# Fitting a minibinder to the helices of a DUF1232 protein

A proline lodged in a helix, where its ring interrupts the usual backbone hydrogen bonding, was the landmark of this site. It belonged to the target, a DUF1232 domain-containing protein from a Marinimicrobia bacterium, and shared a mostly helical surface with aliphatic, amide and charged side chains.

Target sequence: MNIQENIVTLTQEDKVKYQNQIHGFDLSKKTELMKSVPEKLNGLIQKDTLNSIQVQLINDLVQLYKLLEDNPNMDEEIQKKILFALDYFSNVDDEIPDTIPVFGLLDDLAVIKWIVKGLKGTLQKKVLS

The starting minibinder, 89 residues long: SSEFVREFKKAAKKLRKQNPGQSSISTLSVAMLLAGDDVSAEQLQELVEEIDADPDYTEEDREIVRKAPGGEDFAKLLVADLFKRSRNQ

Co-folded model of the target and the binder:
């Protein structure tokens, strides 16, 4: 099954809401999130075969995590965007591993993909320049 | 397609120069992110073929890239690496 972001698409209203939450993101949560996210991802891959939505979500989250881990001096607004994505994953889908409804994962993937696309140009400059 | 492969190779080369101590899986996964959005299985298979033919890449690199078109095996490899590093810090 290949469920694309055109089934679950962020509205402009959603984007404005999330941009405000990103800007106000509490950076003191960084240490806790960087400890908890790898454990949650490890638990997810231990249980069953992964569907294509789970695979895409995992790939994006791990790549965002690695950028944060490898670039601790990144601009704080960039760090907040990454941390918001990690936190969104941690809080919205705590019951993911066993009975994940595909539609719940589509919401997570839509948010994570939007953040990745918004960061791509900046990440290329920060990492490669 | 060929643009994806060129951007991947460019990114991987620069990441290795900037971060020579990083694992192959960490470097190559970031290179894939930087090379393109919504990368297709066909683009990943083209990358596999190109990397297999390129002497600048190691057998470990080739083994990693071969998992990418499958998706699930690559995702599991990424998480295993991430979890291992998080426990060692």
């Amino acid at each position: 099954m290949n469920i694309q972001e055109n089934i679950v698409t962020l509205t402009q209203e959603d984007k404005v809401k999330y941009q405000n939450q990103i800007h106000g993101f509490d950076l003191s949560k960084k240490t806790e999130l960087m400890k908890s996210v790898p454990e949650k991802l490890n638990g997810l891959i231990q249980k069953d075969t992964l569907n294509s939505i789970q695979v895409q979500l995992i790939n994006d989250l791990v790549q965002l995590y690695k950028l944060l881990e490898d670039n601790p001096n990144m601009d704080e607004e960039i760090q907040k965007k990454i941390l918001f994505a990690l936190d969104y994953f941690s809080n919205v889908d705590d019951e993911i591993p066993d009975t994940i409804p595909v539609f719940g994962l589509l919401d997570d993937l839509a948010v994570i993909k939007w953040i990745v696309k918004g960061l791509k140009g900046t990440l290329q400059k920060k990492v490669l320049s | 397609s060929s643009e994806f492969v060129r951007e991947f190779k460019k990114a991987a080369k620069k990441l290795r120069k900037q971060n020579p101590g990083q694992s192959s899986i960490s470097t190559l996964s970031v290179a894939m992110l930087l090379a393109g959005d919504d990368v297709s299985a066909e683009q990943l298979q083209e990358l596999v073929e190109e990397i297999d033919a390129d002497p600048d890449y190691t057998e470990e690199d080739r083994e990693i890239v071969r998992k990418a078109p499958g998706g699930e095996d690559f995702a599991k490899l990424l998480v295993a690496d991430l979890f291992k590093r998080s426990r060692n810090q």

All structures and outcomes here were predicted by computation, and none was measured. In each round, a script applied one or more mutations to the running best binder, and the variant was compared with that design.

## Helix 5 and helix 2

Round 1, D81Y/L82A/R85Y, was a predicted loss. The binder's Leu82 had rested against the target's Pro38, Val62 and Tyr65. Beside it on helix 5, Asp81 had formed a salt bridge with target Lys66, and Arg85 with target Glu69 and Asp70. The variant could not be placed reliably. Losing either the charges or the hydrophobic bulk could have been responsible.

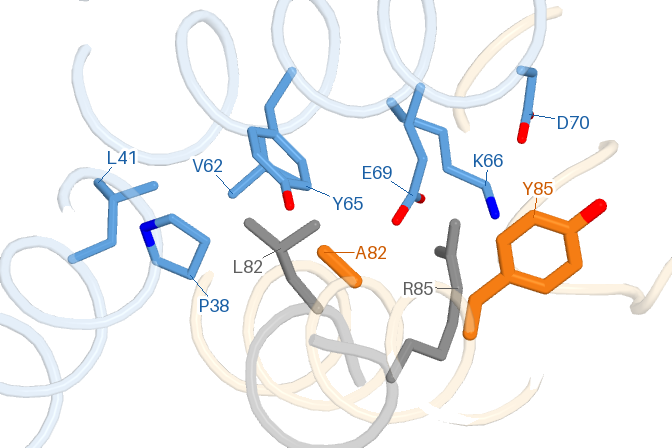
L82A and R85Y near target Pro38, Tyr65, Glu69 and Asp70, with old side chains in gray, new ones in orange and target residues in blue. These views use one predicted model apiece and draw its polar contacts as dashes; only those that persist from model to model count as bonds in the text.

In round 2, S29V sharply decreased predicted affinity. The binder's Ser29, on helix 2, had made a backbone hydrogen bond to target Gln63, and with valine no dependable binding mode emerged. A branched side chain may have crowded this close approach. The starting design remained the running best.

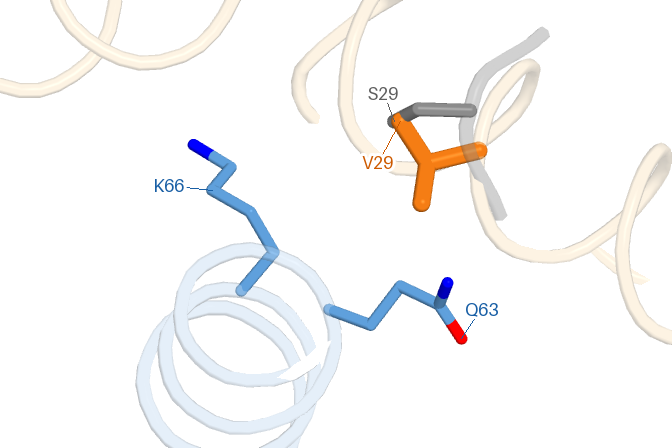
S29V beside target Gln63 and Lys66.

Round 3, M32Y/A68M/F83Y, was predicted to be advantageous and became the running best. The binder's Tyr83 lay against target Pro38, Glu39 and Asn42, as phenylalanine had, adding a hydroxyl that might suit those partly polar surroundings. Binder positions 32 and 68 had no persistent target contact before or after, and Ser26 loosened its contact with target Lys66. The gain could not be assigned to any one mutation.

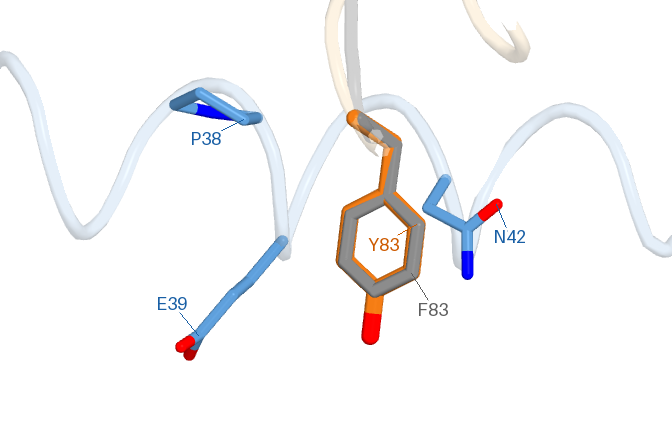
F83Y against target Pro38, Glu39 and Asn42.

A75E, in round 4, was inferior by the score. Alanine at this helix 5 position had touched target Ile58, while glutamate also reached target Val55 and hydrogen-bonded to Asn59. Holding a charge against hydrophobic side chains probably cost more than the added contacts repaid.

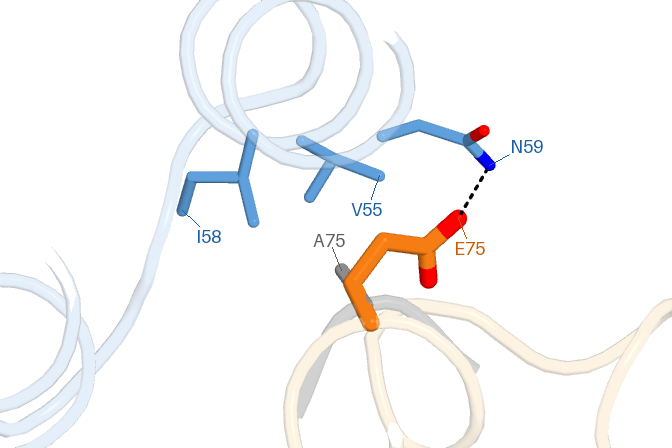
A75E among target Val55, Ile58 and Asn59.

## Around the target's Lys66 and Asp70

Round 5 tried Q22R, which was predicted to be tolerated but left the running best in place. Glutamine in this binder loop had only grazed target Asp70, whereas arginine leaned on it and formed a salt bridge. Ion pairs at the edge of an interface compete with water, which may explain why this one added nothing evident.

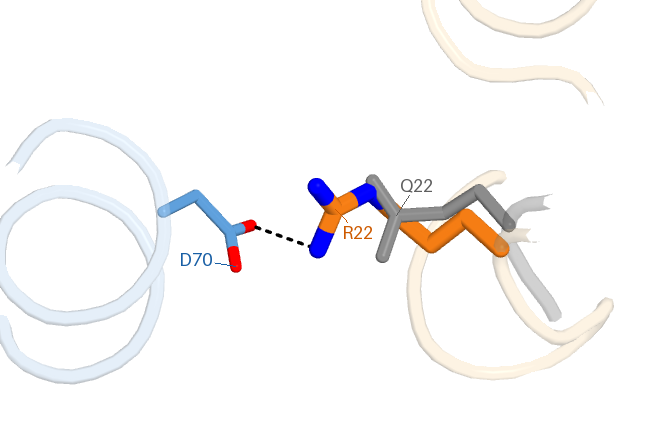
Q22R next to target Asp70.

Round 6 combined S26T/A75E/L82V, and predicted affinity decreased. The binder's Thr26 hydrogen-bonded to target Lys66, which serine had only brushed, and Glu75 repeated its round 4 contacts. Binder Val82 kept target Pro38 and Tyr65 but traded Val62 for Lys66. A75E had already been unfavorable alone, so the effect of shortening Leu82 remained uncertain.

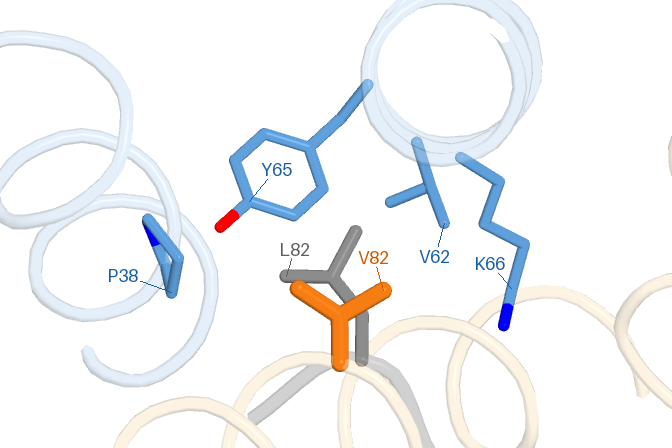
L82V with target Pro38, Val62, Tyr65 and Lys66.

## Behind the interface and beside the proline

I51L, in round 7, brought a predicted gain and was carried forward. Neither side chain at this helix 3 position made lasting contact with the target, yet the interface shifted. The binder's Ile25 settled against target Asp70, its Ser26 and Ser29 hydrogen-bonded to target Asn71, and its Asp81 lost the salt bridge to target Lys66. Leucine favors helices more than isoleucine does, and may have repositioned helix 2 by altering the binder's internal packing.

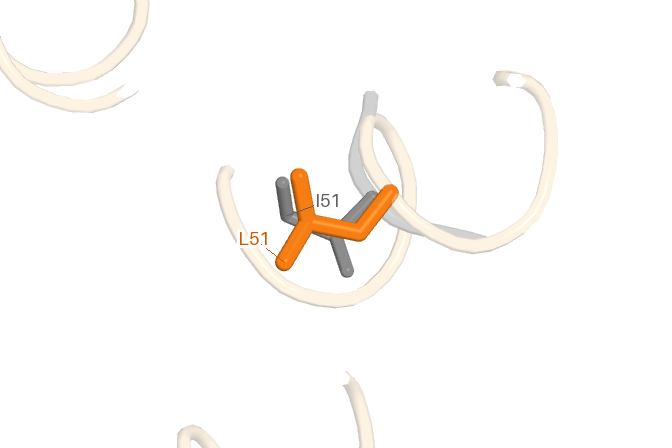
I51L, with the old binder laid onto the new pose and no target residue near enough to draw.

Round 8, Y83H, was predicted to be severely damaging. In the running best, binder Tyr83 lay against target Glu39 and Asn42, while the histidine variant had no convincing placement. Since phenylalanine and tyrosine had both been accommodated here, histidine's ring was perhaps too small or too polar.

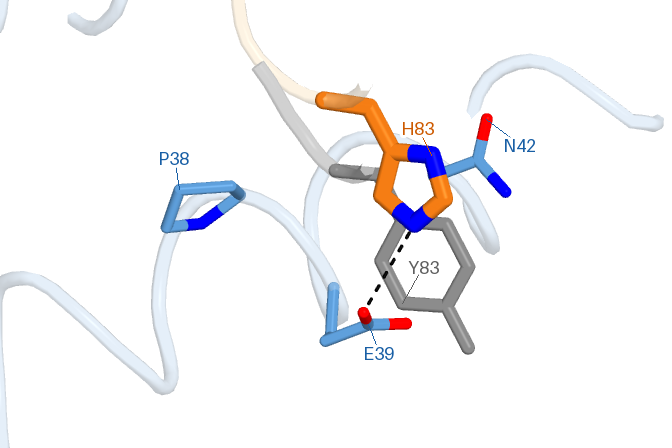
Y83H near target Pro38, Glu39 and Asn42.

## Helix 1 and the target's C-terminal end

With Q18N in round 9, predicted affinity stayed about level, and the mutation was not kept. The binder's Gln18 had rested on target Val127, and the shorter asparagine hydrogen-bonded to that residue's backbone instead. It appeared to be an even exchange.

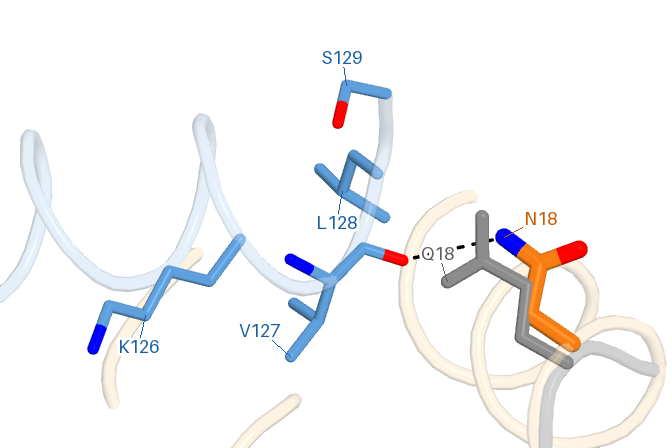
Q18N alongside target Lys126, Val127, Leu128 and Ser129.

Round 10, K14R/L15F/R87K, gave a predicted loss. The binder's Arg14 still touched target Leu128, but lacked lysine's hydrogen bond to that backbone and its contact with target Val127. Binder Phe15 met Val127 as leucine had, while Lys87 lost arginine's hydrogen bond to the backbone of target Lys35. The helix 2 contacts gained in round 7 also disappeared, and salt bridges from helix 5 to target Lys66 and Asp70 returned. That reversal may have mattered, though no mutation could be singled out.

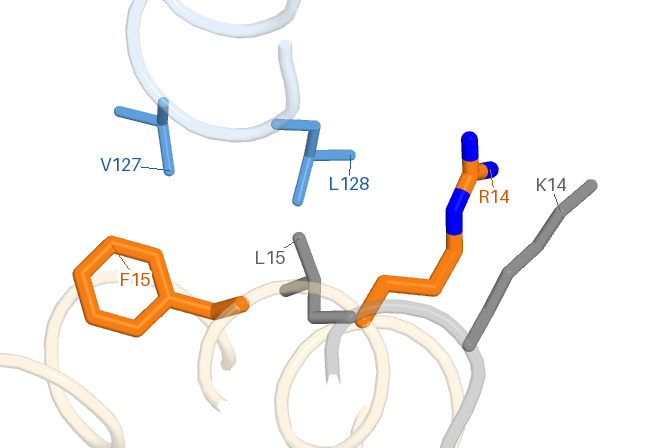
K14R and L15F by target Val127 and Leu128, with the old binder laid onto the new pose.

## From the target's Val62 out to the rim

L78V, in round 11, was superior by the score and became the running best. Valine on helix 5 touched target Val62 just as leucine had, and the binder's Gly71 gained a backbone hydrogen bond to target Asn59. The smaller side chain may have let the loop preceding the helix sit closer while preserving the hydrophobic contact.

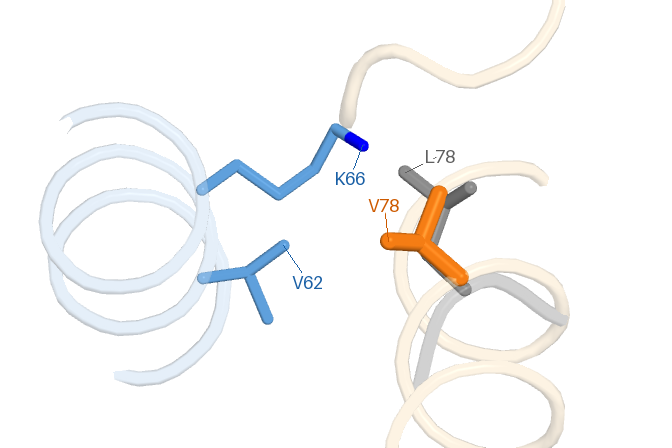
L78V facing target Val62 and Lys66.

Round 12 tested S26T alone, which was predicted to be neutral and was not adopted. Threonine kept serine's hydrogen bond to target Asn71 and also nestled against that residue and target Leu128. Elsewhere, binder Lys67 gained a backbone hydrogen bond to target Lys66, but the binder's Ser29, Leu33 and Gly71 lost their links to target Asn71, Lys120 and Asn59, respectively. These changes seemed to cancel.

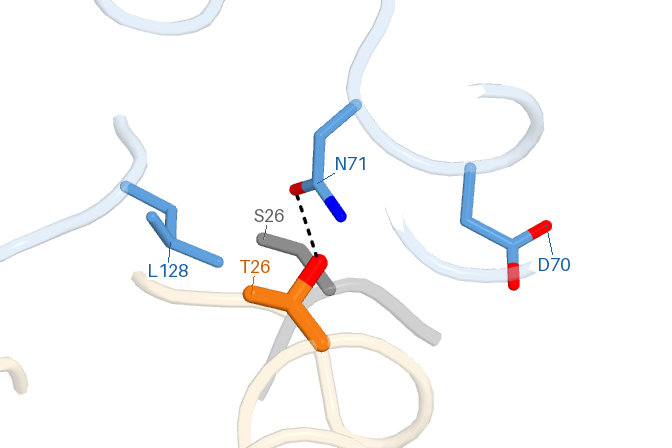
S26T amid target Asp70, Asn71 and Leu128.

Round 13 applied Q18N to the newer running best, with no clear change in predicted affinity, so glutamine stayed. It had only skimmed target Val127 and Leu128. Asparagine again found the Val127 backbone, and binder Met68 came against target Lys66. A hydrogen bond so near the end of a chain may have been worth little.

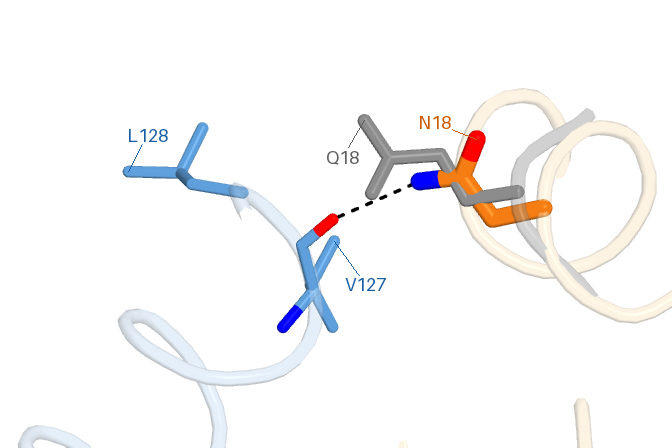
Q18N beside target Val127 and Leu128.

## The flanks at the target's Lys120 and Leu50

D37G, in round 14, produced a large predicted loss. The binder's Asp37 had made only glancing contact with target Lys113 and Lys120, yet the glycine variant could not be positioned with confidence. Those contacts did not explain so steep a drop. Glycine may have loosened the loop, or the negative charge may have helped from a distance.

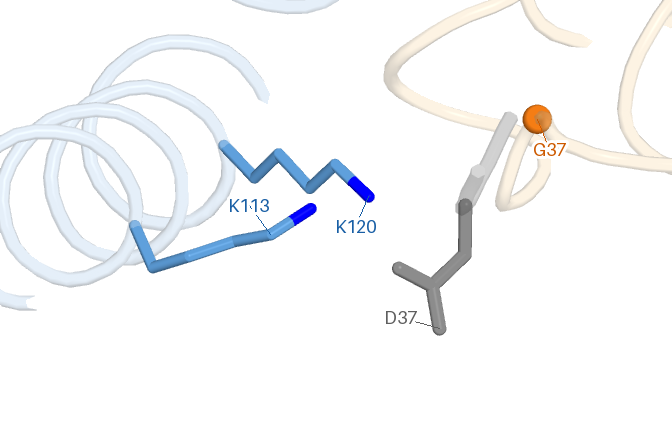
D37G near target Lys113 and Lys120, with the variant laid onto the earlier design's pose.

In round 15, K76F was far inferior by the score. The binder's Lys76 had lain against target Ile45 and Leu50, and phenylalanine left no reliable model of the complex. Lysine can lay its flexible carbon chain across a hydrophobic patch while keeping its charge in water, an arrangement a rigid ring probably could not copy.

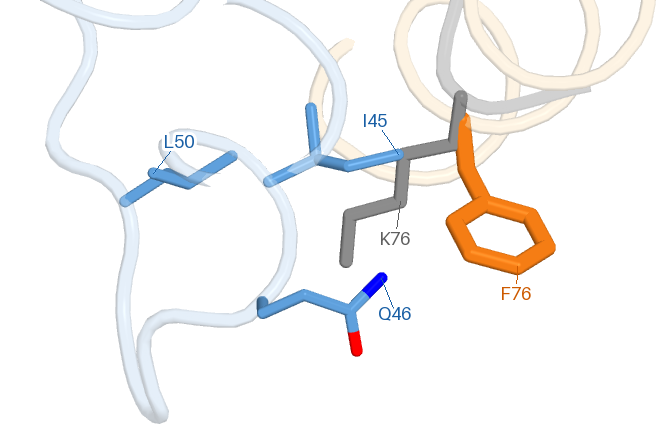
K76F by target Ile45, Gln46 and Leu50.

Round 16 introduced K14L/L33I/E72S, and predicted affinity decreased steeply. The binder's Lys14 had rested on target Leu128, which leucine scarcely reached. Binder Ile33 kept target Lys120 but exchanged Gln63 for Leu67 and Leu123. Binder Glu72 had covered target Leu50 and Val55, whereas serine merely brushed Val55. Shorter side chains at both flanks plausibly contributed, but their effects could not be separated from that of L33I.

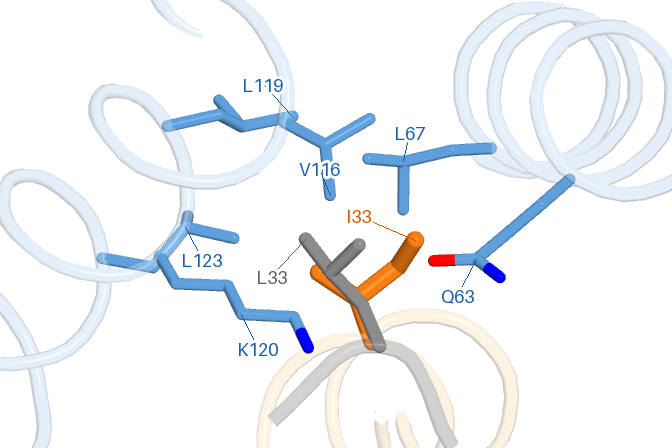
L33I among target Gln63, Leu67, Lys120 and Leu123.

## What this target wants from a binder

The overall best design came from round 11 and carried M32Y/I51L/A68M/L78V/F83Y. It was far superior to the start by the score, and its interface was predicted with confidence.

Final sequence: SSEFVREFKKAAKKLRKQNPGQSSISTLSVAYLLAGDDVSAEQLQELVEELDADPDYTEEDREIVRKMPGGEDFAKLVVADLYKRSRNQ

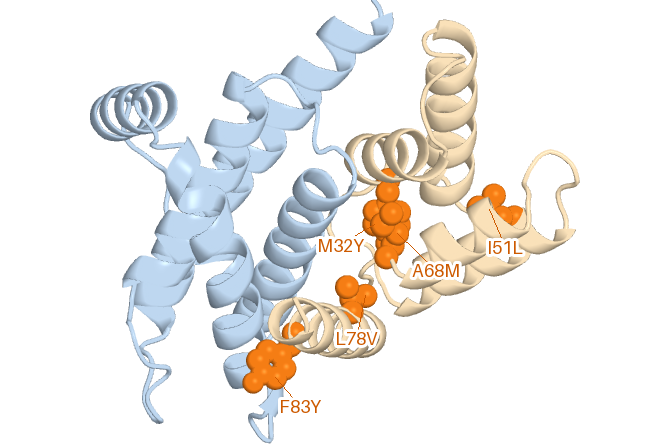
The whole final complex, with the target in pale blue, the binder in pale orange and side chains that differ from the start as orange spheres.

The predictions favored a helix 5 with modest aliphatic side chains along its middle: Val78 on target Val62, Val79 on target Leu41, Asn42 and Ile45, and Leu82 on target Pro38 and Tyr65. At one end, binder position 83 suited tyrosine or phenylalanine beside the proline. At the other, the binder's long, charged Glu72 and Lys76 lay over target Leu50.

On helix 2, the favored design offered small hydroxyl side chains, Ser26 and Ser29, to target Asn71. Its bulkier Tyr32, Leu33 and Leu34 covered the surface around target Gln63, Lys120 and Leu123. The following loop stayed acidic near target Lys113, and binder Lys14 and Leu15 met the target's C-terminal end. Behind the interface, leucine was preferred at binder position 51.

The predictions argued against valine at binder position 29, glycine at 37, glutamate at 75, phenylalanine at 76 and histidine at 83. Extra polar contacts at the rim made little difference, and the single mutations that increased predicted affinity were small aliphatic swaps accompanied by new contacts elsewhere.